User: The target is a DUF4360 domain-containing protein from Oligoflexales: MLNLKALAISASLGTVSLAGSASAFAPAGDVKVKSIQYNGSGCPLGTVSQNISSDKQAFTLTFAEYIAEAGPDFRLSDGRKNCQLTLTLQVPQGWQFSIGSFDYRGFLFADEGMMAEHNTSYYFQGSGFTGRFRERLNGPIYEDYHFRENVGIESLVWSPCGVERALNVNTAISVRNTNKYDFPYSEAVMGTDSIDGQIRQVWGISWRRCR

The starting design is a 94-residue minibinder: MEFEFKPEPFDLTDEEINNKFFSLYEEVAEEADDLVQKYAKKHPENKKKIYELEDAFFLIMDLMNDELMTRYSSPESNKIVKDAFEILRKAAAE

A model of the two together, with the target as the first chain:
Amino acid sequence: MLNLKALAISASLGTVSLAGSASAFAPAGDVKVKSIQYNGSGCPLGTVSQNISSDKQAFTLTFAEYIAEAGPDFRLSDGRKNCQLTLTLQVPQGWQFSIGSFDYRGFLFADEGMMAEHNTSYYFQGSGFTGRFRERLNGPIYEDYHFRENVGIESLVWSPCGVERALNVNTAISVRNTNKYDFPYSEAVMGTDSIDGQIRQVWGISWRRCR
Amino acid sequence: MEFEFKPEPFDLTDEEINNKFFSLYEEVAEEADDLVQKYAKKHPENKKKIYELEDAFFLIMDLMNDELMTRYSSPESNKIVKDAFEILRKAAAE
Repeated sequence: MLNLKALAISASLGTVSLAGSASAFAPAGDVKVKSIQYNGSGCPLGTVSQNISSDKQAFTLTFAEYIAEAGPDFRLSDGRKNCQLTLTLQVPQGWQFSIGSFDYRGFLFADEGMMAEHNTSYYFQGSGFTGRFRERLNGPIYEDYHFRENVGIESLVWSPCGVERALNVNTAISVRNTNKYDFPYSEAVMGTDSIDGQIRQVWGISWRRCR
Repeated sequence: MEFEFKPEPFDLTDEEINNKFFSLYEEVAEEADDLVQKYAKKHPENKKKIYELEDAFFLIMDLMNDELMTRYSSPESNKIVKDAFEILRKAAAE
């Protein structure tokens, strides 16, 4: 009997909503990286090589000059460098959640008494929410490092063809002597060699088509 | 040089705002470093004082890093930075 639900509901109401509701749910498309801009003392213009994968879900940045240095022959300001990335993302129509994975690779050569920090933060354009990560290392250390950071990316987009949004990635590296009385001649060099990013959809729902 | 931290969140996605904040941070770092060096060049034997001035430099830089990472500054942070710069400027005049 149509009317067990349609009796009470729709038949007498005469709406198209019943037919439309079933067709509203489909898997959302992927978030795609369209472009990457950068700015900062660790990434001067012309010192960064970049590659975005053909599916636009992964990228690599390789740095020639993202190096912080501390010691008797260095200025204090040489001990801190930063690089902000602006990822222009194509975000599809719908409600979706993705995870951005960011792998930071570099080196730390730090004598005893030296402290190094790797600081990052992540935020979307117009959002008050900020994801933060901090790695603090104390010398003696003379090795390569690898930090992996994961960021949740939730969006609700009403535009049928999606929108562009910026994801800002603030990065900083620093080295300093925290015990000059005992170790006045200690030195440190910290570098970021590369950033590898990947965006993977965890789930998503779409209810409108681009056209 | 005069600077002011903002008491509310800011968005660095805007290219003009981003460029202004990065320029300010580089200028602050260079000025603070120059003030420490001015004292250290003039009074190289006073290592205790030099290290105290370096601590003031790092306090400034740590607060600037926190502002950049959180997109927020407070009246308390602004006061600490101003006081640290006053320490540096006073020492550099000696």

How does it sit?

Model: Two binder helices lie against the target's strands and loops. On helix 1, F22 rests on target N39, N82 and Q84, while D33, D34, V36 and Q37 meet the target's R75–S77 loop. On helix 2, E54, D62 and D66 pair with basic target residues, and M69 lies on the strands around target S121.

Each effect reflects how a structure prediction model rates the interface, so structures and outcomes are computed, not measured. The baseline is the best design so far.

User: What do Q37N and L68K do?

Model: Q37 hydrogen-bonds to target R75, and the backbone of L68, on helix 2, to target N170. The modelled interface deteriorates sharply. N37 hardly reaches R75, K68 bonds to target Q84, and salt bridges to target R132 and R176 disappear. Either edit could be responsible.

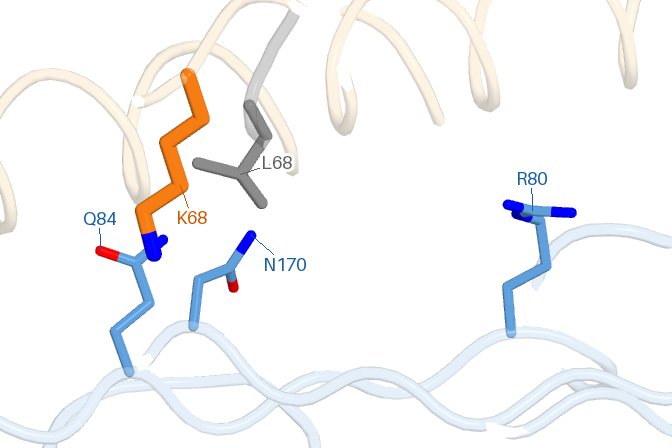
L68K is shown with target R80, Q84 and N170, the old side chain gray, the new one orange and target residues blue. Each close-up shows one of several predicted models, with close polar atoms joined by dashes; the text counts only contacts that most of the models share.

User: And A29T with R71F?

Model: A29, on helix 1, grazes target S77; R71, in a loop, touches target Y123 and hydrogen-bonds to S127, F129 and T130. By the model, this variant is less likely to bind. T29 meets S77, but F71 only brushes target Q125 and G126, and the pose shifts. Losing arginine's bonds may contribute.

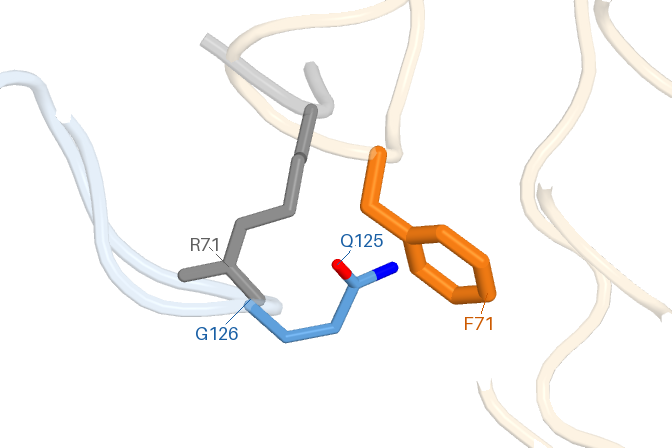
R71F appears with target Q125 and G126, the old binder laid onto the new pose.

User: What about E54V and N65Q?

Model: E54 touches target L76 and pairs with K180; N65, also on helix 2, skims target R80, N119 and A172. Binding becomes far less likely, by the model. No reliable pose emerges, so contacts cannot explain why.

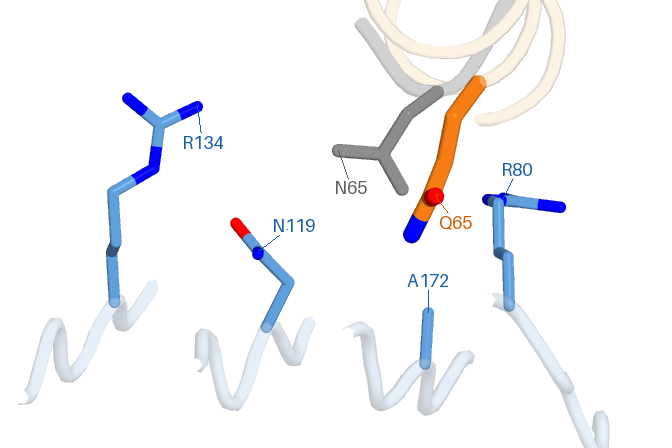
N65Q is overlaid on the earlier pose, with target R80, N119, R134 and A172.

User: E54K with D62L?

Model: E54 and D62 form salt bridges with target K180 and R176, respectively. The modelled interface deteriorates greatly, leaving the binder's placement uncertain. Removing acids that face basic residues is a plausible cause.

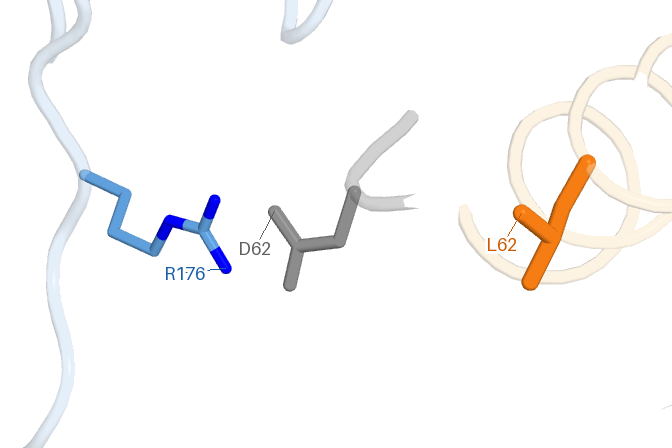
D62L is overlaid on the earlier pose, with target R176.

User: What does R71F do alone?

Model: R71 lies against target Y123 and bonds to T130 and the backbone of S127 and F129. The model makes this variant less likely to bind. F71 keeps the Y123 contact but cannot make those hydrogen bonds, suggesting that packing alone is insufficient.

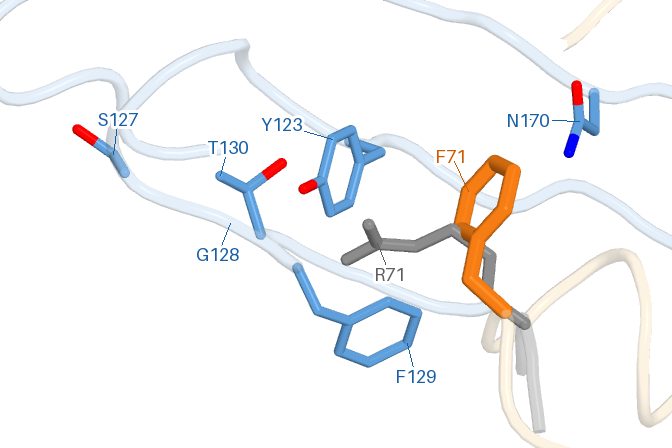
R71F is shown with target Y123, S127, G128, F129, T130 and N170.

User: How about L12I and M69I?

Model: Loop residue L12 has no lasting target contact, whereas M69 spans target N119–S121, R132 and N170–A172. The modelled interface deteriorates. I12 stays uninvolved and I69 touches only S121, probably because branched isoleucine lacks methionine's reach, though the edits are not separated.

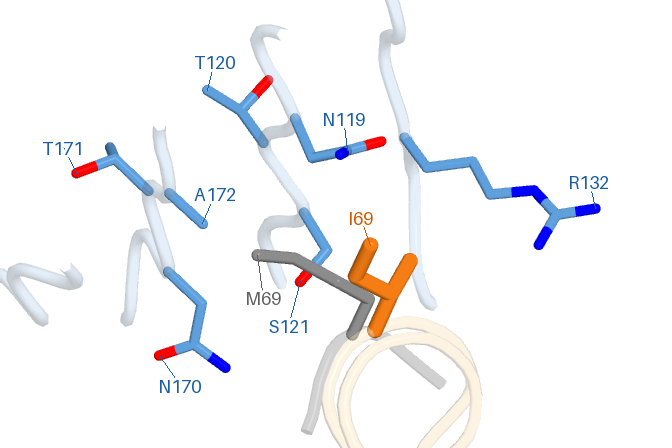
M69I appears with target N119–S121, R132 and N170–A172.

User: And Y51I?

Model: Y51, on helix 2, rests against target K180 and Y181. This variant is much less likely to bind, by the model. I51 keeps only K180, and the binder shifts. The aromatic ring seems to steady it against this target loop.

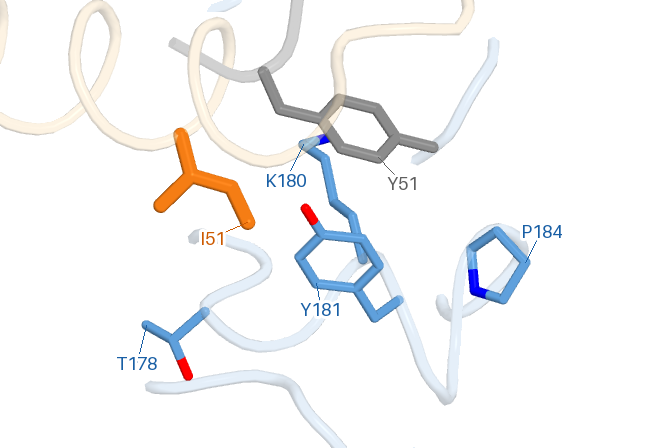
Y51I is shown with target T178, K180, Y181 and P184.

User: What happens with K48I and E54Q?

Model: K48, on helix 2, grazes target Y181, and E54 pairs with target K180. Here the modelled interface deteriorates. I48 settles against Y181, and Q54 touches target L76 and K180 without the salt bridge. Binder D55 pairs with K180 instead, perhaps an inadequate substitute.

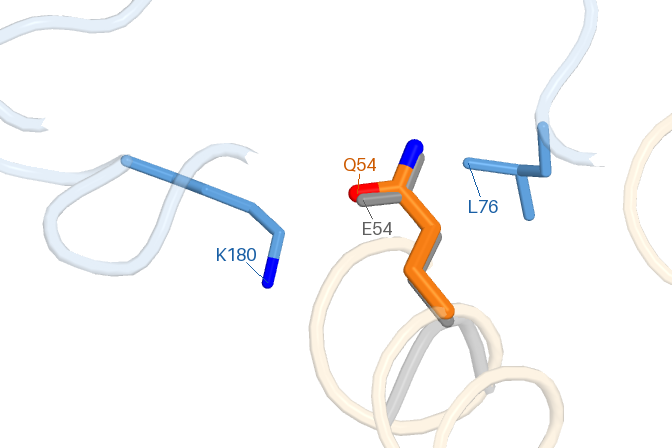
E54Q appears with target L76 and K180.

User: F57L with L68M?

Model: F57, on helix 2, leans on target L76, and L68's backbone bonds to target N170. By the model, binding is far less likely. Both new residues keep those contacts, but binder D33 and V36 lose packing against target R75 and L76. That loop may be less well held, though the contacts hardly explain so large a drop.

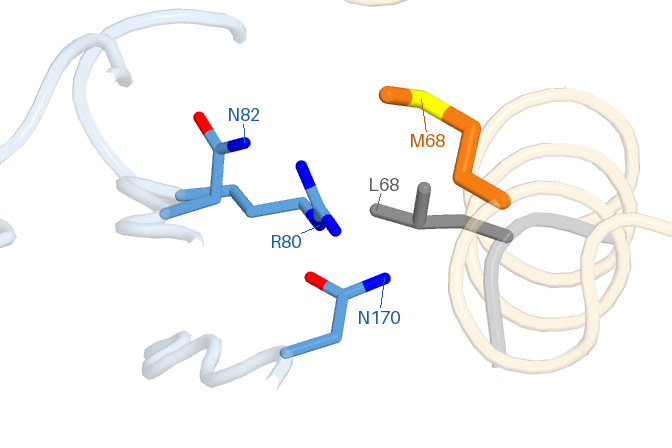
L68M is shown with target R80, N82 and N170.

User: What about Y51E and L68Y?

Model: Y51 contacts target K180 and Y181, and L68 bonds to target N170. The modelled interface deteriorates markedly. E51 touches K180 and bonds to its backbone but loses Y181, Y68 finds no stable partner, and the pose moves. This fits a role for the ring at 51, without isolating it.

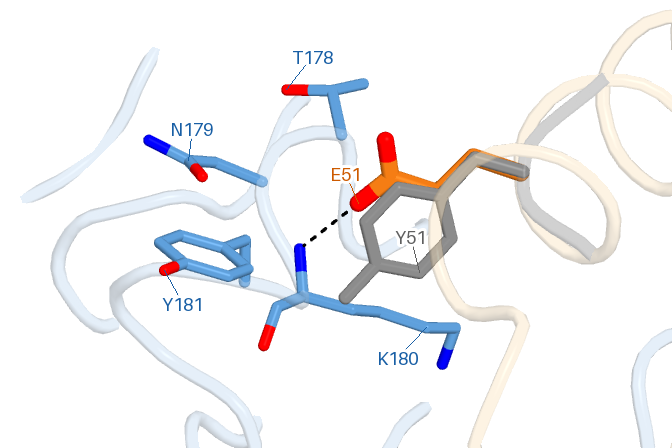
Y51E appears with target T178, N179, K180 and Y181, the old binder laid onto the new pose.

User: D33G with R71S?

Model: D33 pairs with target R75 and hydrogen-bonds to L76 and S77; R71 engages target Y123, S127, F129 and T130. The variant is far less likely to bind, by the model. G33 scarcely meets L76, S71 has no lasting contact, and the pose shifts. Two polar anchors seem to go together, and glycine may also loosen the helix.

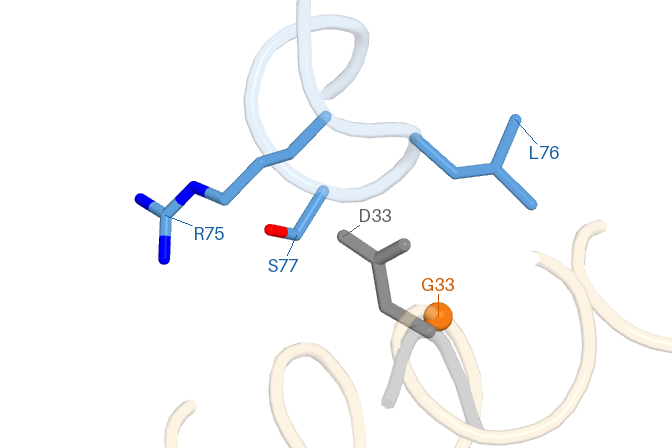
D33G is shown with target R75, L76 and S77.

User: And Y51L?

Model: Y51 lies against target K180 and Y181. With leucine, the modelled interface deteriorates sharply. As with isoleucine, K180 contact survives, Y181 contact goes and the binder moves, so hydrophobicity alone apparently cannot replace tyrosine.

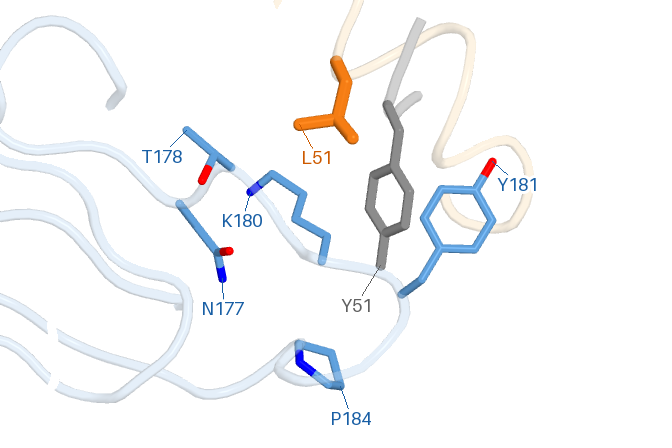
Y51L appears with target N177, T178, K180, Y181 and P184.

User: What does F57Y do?

Model: F57 rests on target L76. The modelled interface improves, and this variant becomes the baseline. Y57 keeps that packing and adds a hydrogen bond to the backbone of target S77. The hydroxyl probably explains the gain, even though binder D66 loses its bridge to target R134.

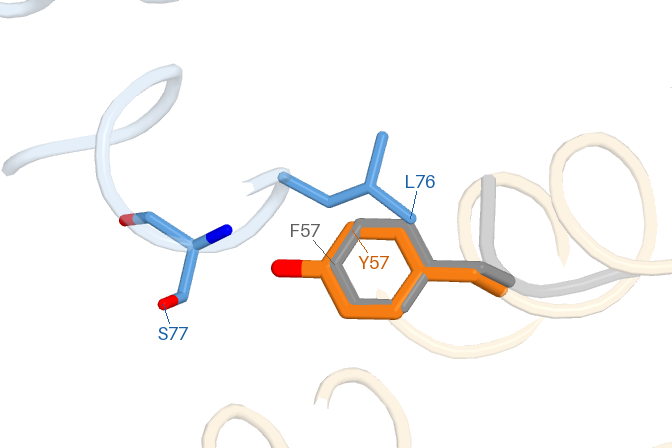
F57Y is shown with target L76 and S77.

User: How about F85Y?

Model: Binder F85, on helix 3, has no persistent target contact. By the model, binding is about as likely as before, so the edit is not kept. Y85 also stays off the interface, which probably explains the indifference.

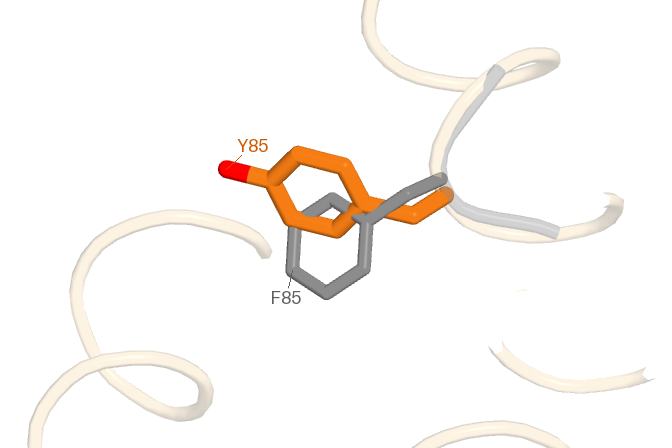
F85Y appears with no target residue close enough to draw.

User: Y57F with D62N?

Model: Y57 touches target L76 and bonds to S77, while D62 now pairs with target R80 and R176. The modelled interface deteriorates greatly. F57 retains only the packing, and N62 only hydrogen-bonds to R80. Losing the hydroxyl and losing the charge probably both contribute.

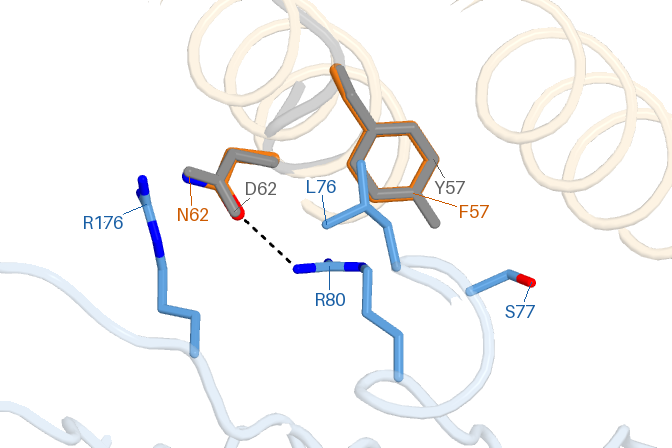
Y57F and D62N are shown with target L76, S77, R80 and R176.

User: And M61Q?

Model: M61, on helix 2, just brushes target R80. The modelled interface holds about level, and the baseline stays. Q61 lies against R80, but binder D62 loses its bridge to that arginine, so gains and losses may cancel.

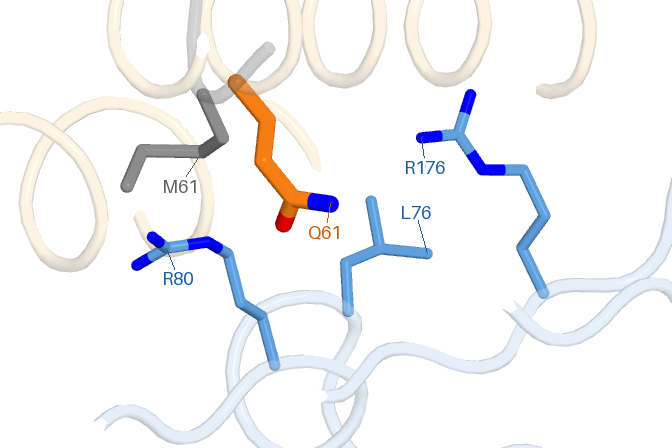
M61Q appears with target L76, R80 and R176.

User: What about V36I?

Model: V36 sits against target L76. The variant is less likely to bind, by the model. Although larger, I36 only grazes L76, and binder Q37 loses packing on target R75. The extra carbon may fit poorly beside this loop.

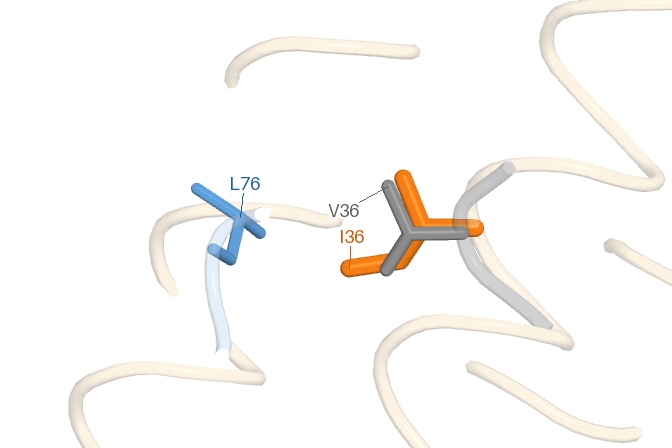
V36I is shown with target L76.

User: A29K with F58D?

Model: A29 skims target S77, and F58, on helix 2, touches target L76 and R176. The modelled interface improves, making this the baseline. In a shifted pose, K29 lies along S77 and bonds to the backbone of target R80, while D58 forms a salt bridge with R80 and still touches R176. An acid plausibly suits these arginines, but neither edit can be credited alone.

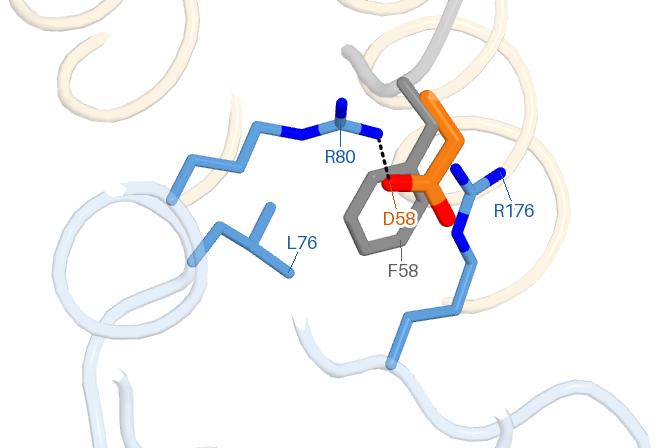
F58D appears with target L76, R80 and R176.

User: Which design is best overall?

Model: The one carrying A29K, F57Y and F58D, which has a confidently predicted interface and is more likely to bind than the start, by the model: MEFEFKPEPFDLTDEEINNKFFSLYEEVKEEADDLVQKYAKKHPENKKKIYELEDAYDLIMDLMNDELMTRYSSPESNKIVKDAFEILRKAAAE

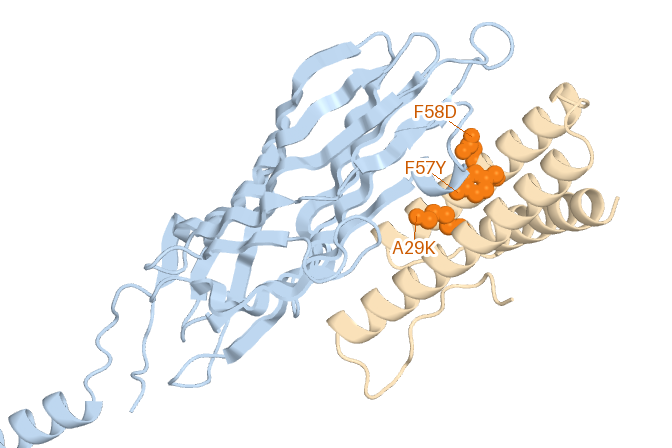
The final complex shows the target in pale blue, the binder in pale orange and side chains that differ from the start as orange spheres.

User: What does this target want from a binder?

Model: The predictions favor acids facing its basic residues: binder D33 and D34 at target R75, E54 at K180, D58 and D62 around R80 and R176, and D66 at R132 and R134. Around target L76 and S77, they favor compact valine at binder 36 and tyrosine at 57, although that tyrosine's hydrogen bond is not seen in the final pose. Binder K29 and D58 are supported only as a pair.

Elsewhere they favor tyrosine at binder 51 against target Y181, long, flexible methionine at 69 across the strands, and arginine at 71 beside target Y123. Binder F22 also packs on the strands but is never varied.

They disfavor aliphatic replacements at 51, isoleucine at 36 and phenylalanine at 71. Removing the acids at 33, 54 or 62, shortening M69 or replacing L68 also looks unfavorable, though that evidence comes from paired edits.